# Mutating a nanobody against a Bacteroidales Bro-N domain protein

The surface this nanobody covers is made of three loops and the helix ends beside them. One loop offers charged side chains and exposed backbone, another presents a glycine, a valine and a phenylalanine, and the third leads through a threonine to a tyrosine. They belong to a Bro-N domain-containing protein from Bacteroidales, of which the sequence here may be a single domain. All structures and binding effects are computed, not measured, and may be mistaken.

Target sequence: MENRGYITITGLENKDEQPIVSVKIENGNVWMTKHELARLFGVFVQTIDANVRSIFKSRLLYDGDVTTTEKQDKSIVTYYNLEAIIFLSFRINTYCTKLFREWVLNSLCEHKRLQEKKPEVLVVFNPGSNRTTISYN

Starting nanobody: ELQLVESGGGLVQAGGSLTVSCAASGFSIEYHIMHWSRQAPGKERELVATINLSGETKYADTVKGRFTISRDNAKNTLYLQMNSLKPEDTAMYYCARRSNGLSLSYYWGQGTQVTVSG

Predicted complex (target, then binder):
């Protein structure tokens, strides 16, 4: 799958570095595999599998809305979109998920101040915000 | 400078217990997947235990139920508690950190010797 964006966290290799969360959005989304998510969040692939299964069982997200598949050689690779990745980041508690959650919150807060400028690297979380009742409060 | 210094090895009777430690400096063990591995004379290095950032653990089948990996983030120290030791557990024990980057490189300590007589 080409042009699927990325999420990376760098600056963790030694104590003198500052952590940096880098996100590139392509075609309005980011698509990552379970193995990439396990590496990003610092957990086992089984941890990603269990949480994805729980999210779909709870019907907070639907498989068809947040995943896509691609045949690679002799296997089928599943990709999870940004909405699923954000849900996972709130279910898994590591320093890396905390950094990503903070990036998400900061990106939302900066959205208003940057509306007159095209974002270069900015996550836009928009799960049908035009007319859906995403407000749950 | 990144350092991993293992300690606590020694001679122990079969059926006994021993804890080995790994003091880390130059980085925070909390932010990395940490491992214990071992190498017996004439054998290849074997992965023994892993702890991830969420505190989940994995063990080699040969040590499951007898060994426990843990960490103390305040002391920046990794531990391996070894119970019900067998002569087959005799090896040099190494702690290791895997890089978080795209490279799957490891940084290793110099090891501590565990010898189980029996």
């Amino acid at each position: 799958m080409e042009n699927r964006g990325y999420i990376t966290i760098t600056g963790l290799e030694n104590k003198d570095e500052q952590p940096i969360v880098s996100v590139k959005i392509e075609n309005g989304n980011v698509w990552m595999t379970k193995h990439e998510l396990a590496r990003l969040f610092g957990v086992f692939v089984q941890t990603i599998d269990a949480n994805v299964r729980s999210i779909f069982k709870s019907r907070l997200l639907y498989d068809g809305d947040v995943t896509t598949t691609e045949k690679q050689d002799k296997s089928i690779v599943t990709y999870y979109n940004l909405e699923a990745i954000i849900f996972l980041s709130f279910r898994i508690n590591t320093y890396c998920t905390k950094l990503f959650r903070e990036w998400v919150l900061n990106s939302l807060c900066e959205h208003k101040r940057l509306q007159e400028k095209k974002p270069e690297v900015l996550v836009v979380f928009n799960p049908g915000s035009n007319r859906t009742t995403i407000s749950y409060n | 400078e990144l350092q991993l210094v293992e300690s606590g090895g020694g001679l122990v009777q079969a059926g006994g217990s021993l804890t080995v430690s790994c003091a880390a400096s130059g980085f925070s063990i909390e932010y990395h997947i940490m491992h214990w591995s071992r190498q017996a004379p004439g054998k290849e290095r074997e992965l023994v235990a892993t702890i991830n950032l969420s505190g989940e653990t994995k063990y080699a089948d040969t040590v499951k139920g007898r060994f426990t990996i843990s960490r103390d983030n305040a002391k920046n120290t990794l531990y391996l508690q070894m119970n019900s030791l067998k002569p087959e557990d005799t090896a040099m024990y190494y702690c290791a950190r895997r890089s978080n980057g795209l490279s799957l490189s490891y940084y290793w300590g110099q090891g501590t010797q565990v010898t189980v007589s029996g």

Numbering is sequential along each chain and follows no antibody scheme. Of the nanobody's three binding loops, CDR1 starts out against target Leu12, Glu13, Lys15 and Tyr95. CDR2 covers the target's Gly42 to Thr47 stretch and Thr94, while CDR3 reaches target Glu13 and Arg39. Each step mutates the incumbent, meaning the best binder so far, and is judged against it.

## Step 1: L102D

Binder Leu102 in CDR3 hydrogen bonds to target Arg39 through its backbone. With aspartate there, predicted binding is stronger, and L102D is carried forward. Asp102 only grazes Arg39, so direct contacts don't explain the gain. An acid may simply suit the neighborhood of a positive arginine better than a hydrophobic side chain does.

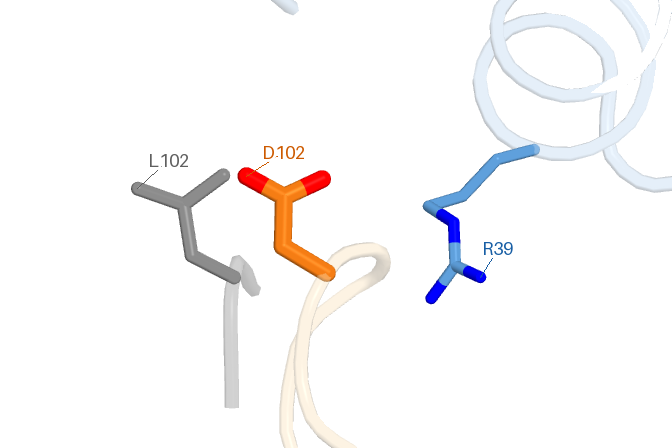
L102D beside target Arg39, with the old side chain in gray, the new one in orange and the target residue in blue. These views use one predicted model apiece and draw its polar contacts as dashes; the text counts only contacts that most of the models share.

## Step 2: E56D

Binder Glu56 in CDR2 rests against target Phe44 and Thr47 and hydrogen bonds to the threonine. Shortening it to aspartate is strongly disfavored by the calculation, and the incumbent stays. The variant has no reliably predicted placement on the target. Since the charge is unchanged, the likely problem is lost reach.

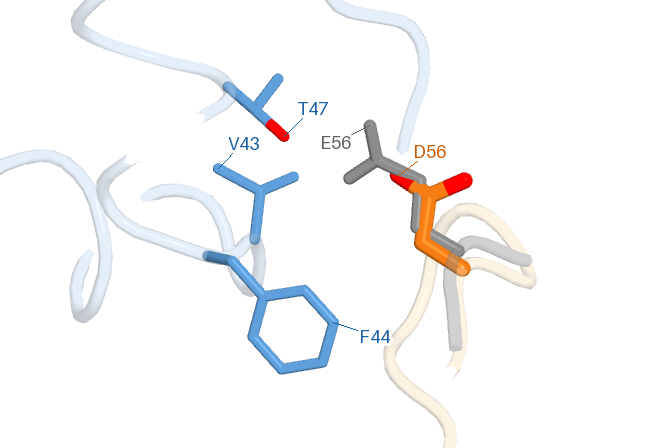
E56D with target Val43, Phe44 and Thr47.

## Step 3: L53Y

Tyrosine replaces binder Leu53, a CDR2 residue that lies against target Gly42 and Thr94 and shares a backbone hydrogen bond with the glycine. Predicted binding is far weaker, so leucine remains. No trustworthy arrangement of the complex emerges. A rigid aromatic ring may be too bulky where the two backbones come so close.

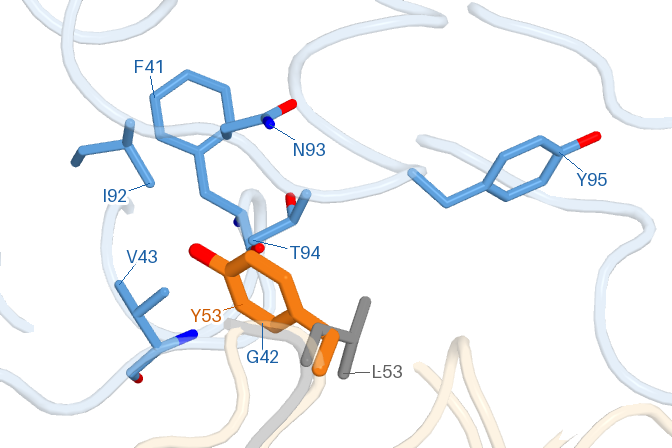
L53Y laid onto the earlier design's pose, among target residues including Gly42, Thr94 and Tyr95.

## Step 4: N52D

Binder Asn52 in CDR2 sits on target Val43 and Phe44, and aspartate keeps its shape while adding a charge. The calculation finds little difference, and the mutation is not kept. Asp52 retains both contacts and hydrogen bonds to the Phe44 backbone, but binder Glu56 loses its packing against target Thr47. These changes may cancel.

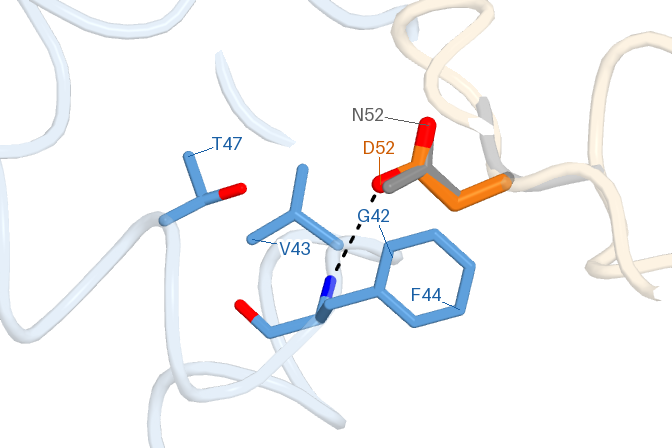
N52D with target Gly42, Val43, Phe44 and Thr47.

## Step 5: K58L

Binder Lys58, which leans on target Phe44 from CDR2, becomes leucine. Predicted binding is about the same, leaving the incumbent in place. Leucine also meets the ring, and elsewhere the positive charges of binder Arg98 and target Arg39 are no longer close. The hydrocarbon part of lysine probably supplies the contact here, and leucine can do likewise.

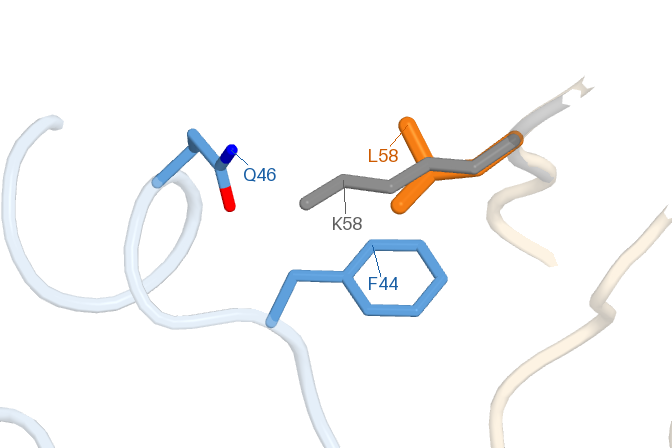
K58L beside target Phe44 and Gln46.

## Step 6: F27D

In CDR1, binder Phe27 makes only glancing contact with target Glu13 and Lys15. Changing it to aspartate is computed to be highly unfavorable, and the change is dropped. The binding geometry becomes uncertain, which those faint contacts hardly explain. The ring may support the fold of CDR1, or the new acid may repel Glu13.

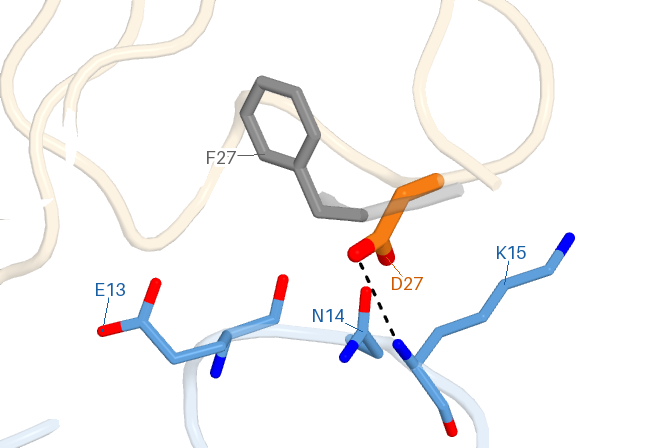
F27D near target Glu13, Asn14 and Lys15.

## Step 7: L53W

This mutation puts tryptophan at binder Leu53, against target Gly42 and Thr94. The calculation heavily disfavors it, so the incumbent holds. As with tyrosine, the nanobody cannot be placed with confidence, consistent with a site that has little room for large rings.

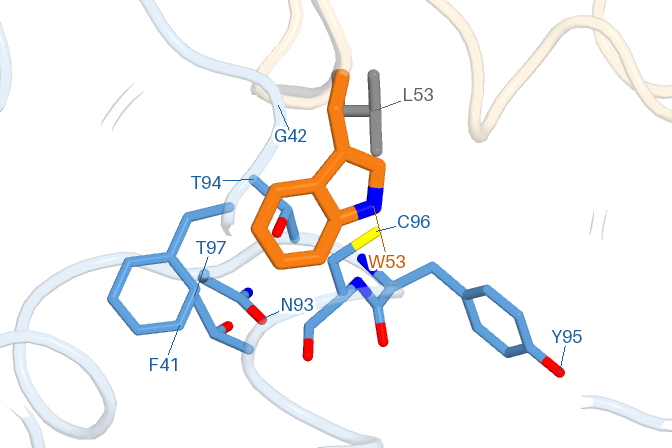
L53W laid onto the earlier design's pose, with target residues including Phe41, Gly42, Thr94 and Tyr95.

## Step 8: E56D and K58G

Binder Glu56, which contacts target Phe44 and Thr47, becomes aspartate, while binder Lys58, also on Phe44, becomes glycine. Together they make predicted binding much weaker, and neither is retained. There is no dependable complex to inspect. E56D alone had a similar effect, so this says little about the glycine.

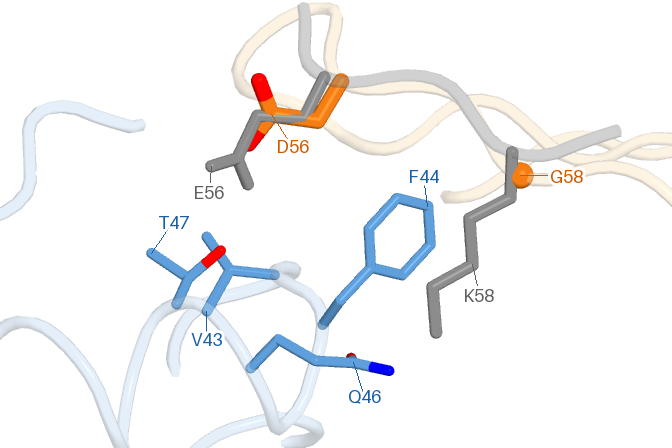
E56D and K58G with target Val43, Phe44, Gln46 and Thr47.

## Step 9: G26Y

Binder Gly26 in CDR1 forms a backbone hydrogen bond with target Lys15. Tyrosine here is computed to be roughly neutral, and glycine stays. Tyr26 preserves that bond, lies against target Asn14 and Asp16, and hydrogen bonds to Asp16. The added contacts may only repay the cost of displacing water and immobilizing a large side chain.

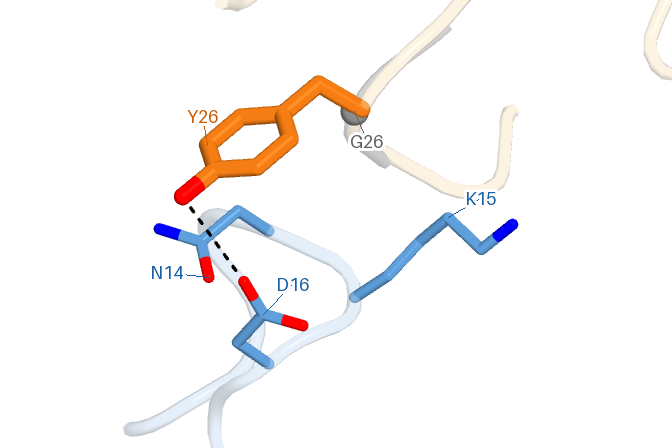
G26Y alongside target Asn14, Lys15 and Asp16.

## Step 10: E56I

Isoleucine takes the place of binder Glu56, which touches target Phe44 and hydrogen bonds to target Thr47. Predicted binding is far weaker, and the incumbent is unchanged. No convincing bound position is found. Taken with E56D, this suggests that the site needs both length and a polar tip.

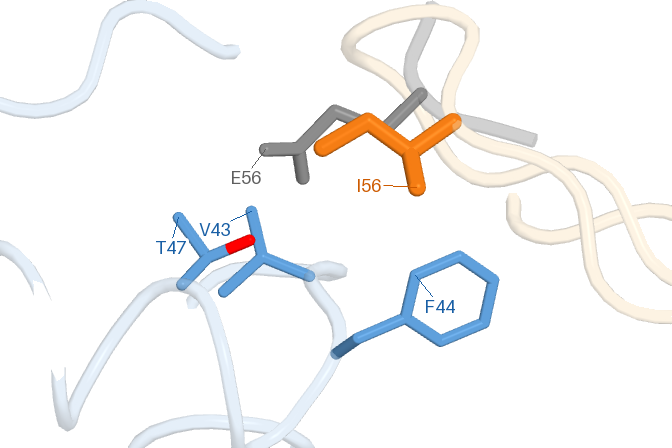
E56I with target Val43, Phe44 and Thr47.

## Step 11: S54L and N100P

Binder Ser54 in CDR2 just brushes target Gly42, Val43, Asn93 and Thr94, and binder Asn100 in CDR3 only skims target Glu13. Their replacement by leucine and proline, respectively, is favored by the calculation, and both join the incumbent.

Leu54 settles against Val43 and Thr94, and Pro100 against target Leu12 and Cys96. The hydrogen bond from binder Gly101 to target Arg39 now links the two backbones. Added nonpolar packing and a stiffer CDR3 are plausible reasons, though this step cannot divide the credit.

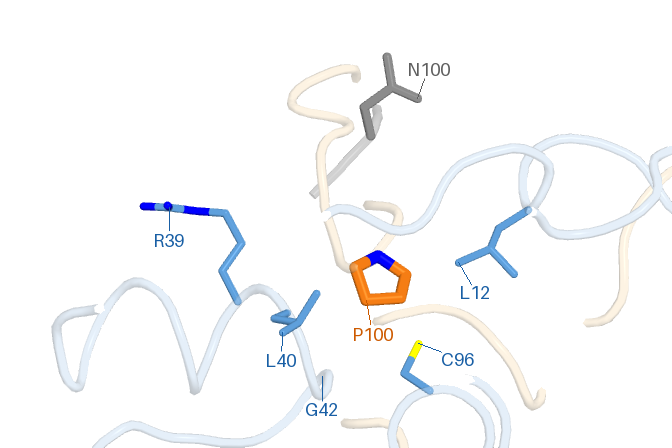
N100P, with the old binder laid onto the new pose, near target Leu12, Arg39, Leu40, Gly42 and Cys96.

## Step 12: L53N

Binder Leu53, on target Gly42 and Thr94, is exchanged for asparagine, which is similar in size but polar. The swap is computed to be very unfavorable and is discarded. Asn53 keeps the same partners and the backbone bond, although binder Glu56 stops packing against target Thr47. Burying an amide may be costly. With the aromatic variants, this points to a need for both moderate size and nonpolar character.

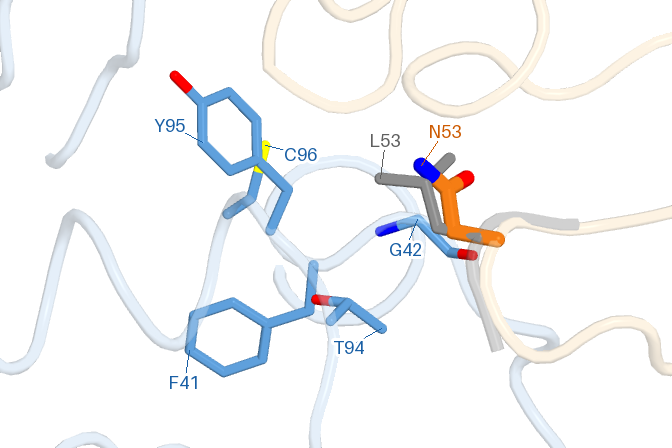
L53N among target Phe41, Gly42, Thr94, Tyr95 and Cys96.

## Step 13: G101S

Binder Gly101 in CDR3 pairs its backbone with that of target Arg39. Serine gives weaker predicted binding, so glycine is retained. Ser101 makes no lasting contact, and binder Pro100 leaves target Leu12 and Cys96 for Glu13, while binder Leu54 picks up target Ile92. The loop probably relies on a conformation that glycine adopts more easily.

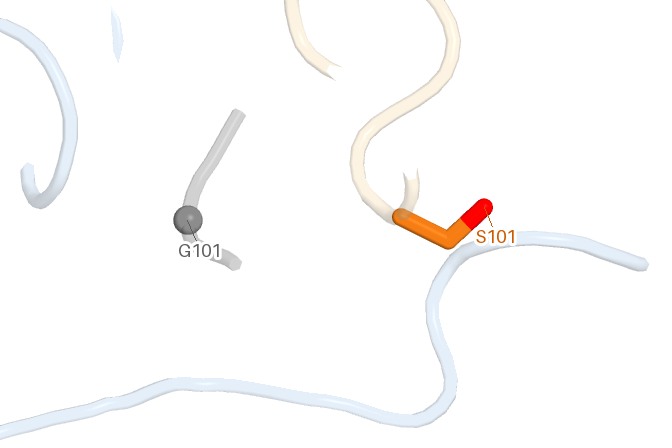
G101S, with the old binder laid onto the new pose and no target residue near enough to draw.

## Step 14: R97L and P100A

In CDR3, leucine replaces binder Arg97, which holds target Glu13 through packing, a salt bridge and a hydrogen bond to its backbone. Alanine replaces binder Pro100, which rests on target Leu12 and Cys96. The calculation disfavors the pair, and the incumbent stands.

Leu97 has no consistent partner, and Ala100 scarcely reaches target Ile9 and Leu12. Binder Phe27 and His32 move against Glu13, but binder Gly101 loses its bond to target Arg39, and binder Glu56 its packing with target Thr47. The lost charge pair, a looser loop or both could be responsible.

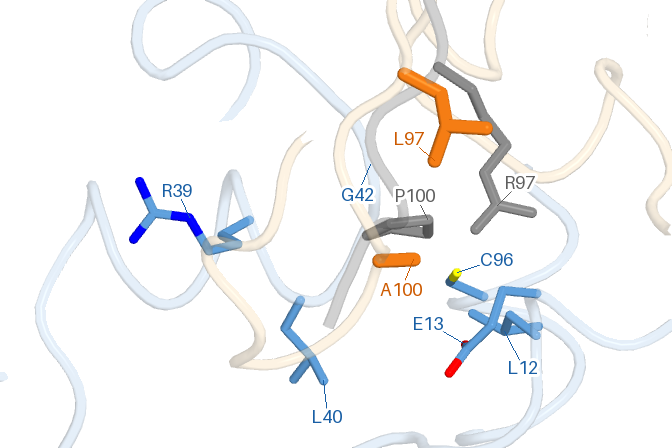
R97L and P100A with target residues including Leu12, Glu13, Arg39 and Cys96.

## Step 15: N52D and L54S

Binder Asn52, on target Val43 and Phe44, becomes aspartate, and binder Leu54, on target Val43 and Thr94, returns to serine. Predicted binding is weaker, so neither is adopted. Asp52 again adds a bond to the Phe44 backbone as binder Glu56 loses packing with target Thr47, and Ser54 makes only faint contacts. Because N52D was neutral in an earlier design, losing the leucine is the likelier cause.

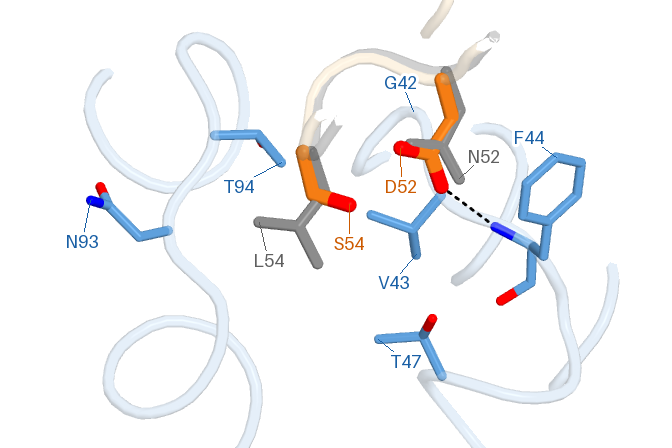
N52D and L54S with target residues including Val43, Phe44 and Thr94.

## Step 16: Y31R

Binder Tyr31 in CDR1 lies against target Tyr95. Arginine at this position is computed to be favorable and enters the incumbent. Arg31 keeps the packing and adds a hydrogen bond to Tyr95, while binder Arg98 is no longer close to the like charge of target Arg39. Arginine plausibly suits a tyrosine partner because its flat tip can both lie against a ring and donate hydrogen bonds.

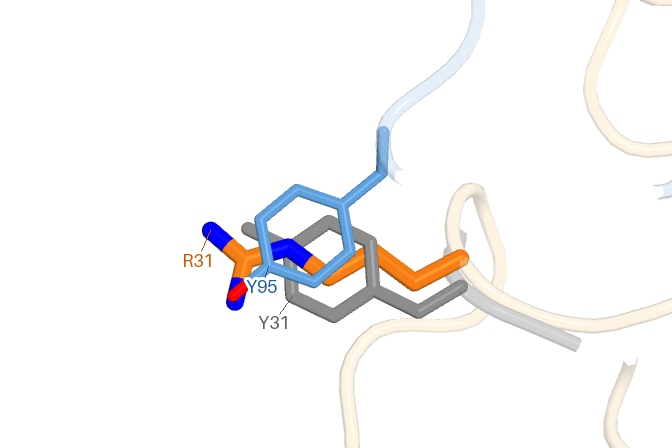
Y31R beside target Tyr95.

## Step 17: T57E

Binder Thr57 in CDR2, in marginal contact with target Phe44, becomes glutamate. Predicted binding hardly moves, and threonine stays. Glu57 is just as peripheral, which may explain the indifference. Elsewhere, binder Ser103 and Ser105 gain hydrogen bonds to target Glu13 while binder Arg97 loses its packing there.

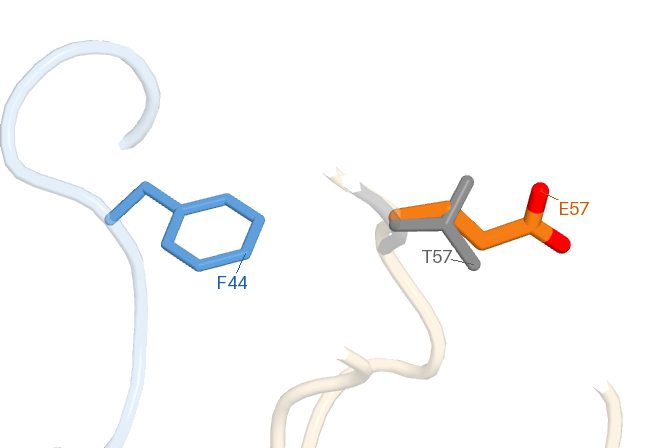
T57E near target Phe44.

## The resulting design

The best design is the incumbent from step 16, carrying Y31R, S54L, N100P and L102D. Its predicted binding is far stronger than that of the starting nanobody, and its interface is modelled with confidence.

Final sequence: ELQLVESGGGLVQAGGSLTVSCAASGFSIERHIMHWSRQAPGKERELVATINLLGETKYADTVKGRFTISRDNAKNTLYLQMNSLKPEDTAMYYCARRSPGDSLSYYWGQGTQVTVSG

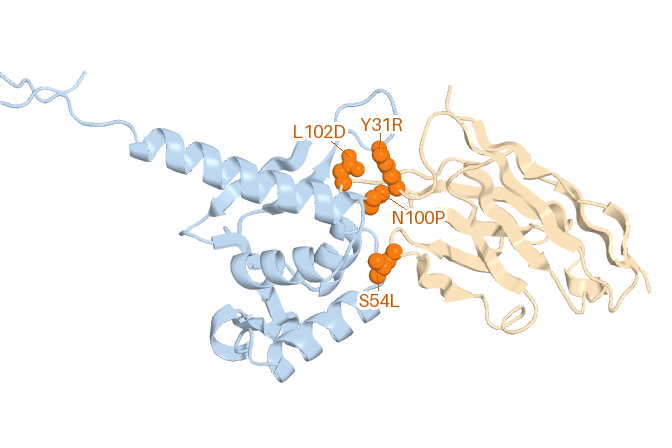
The whole complex, with the target in pale blue, the binder in pale orange and the side chains from Y31R, S54L, N100P and L102D as orange spheres.

## What this target wants from a binder

In CDR2, the predictions favor medium-sized aliphatic side chains, with binder Leu53 on target Gly42 and Thr94, and binder Leu54 bridging target Val43 and the Ile92 to Thr94 loop. They also favor the long, polar binder Glu56, which reaches target Thr47. It joins binder Thr50, Asn52 and Lys58 around target Phe44.

In CDR3, the favored arrangement has binder Arg97 paired with target Glu13, and a binder Pro100 and Gly101 segment that meets target Leu12, Cys96 and the Arg39 backbone. Aspartate is preferred to leucine at binder position 102. In the final model it forms a backbone bond with target Ile9, despite sitting near the negative Glu13. In CDR1, the calculation prefers binder Arg31 against target Tyr95, with binder Phe27 left in place.

On the binder, the predictions argue against large rings or asparagine at 53, shorter side chains at 56, aspartate at 27 and serine at 101. Positions 26, 52, 57 and 58 each tolerate a substitution without benefiting, even where it adds a hydrogen bond, so extra contacts alone are a poor guide to stronger predicted binding.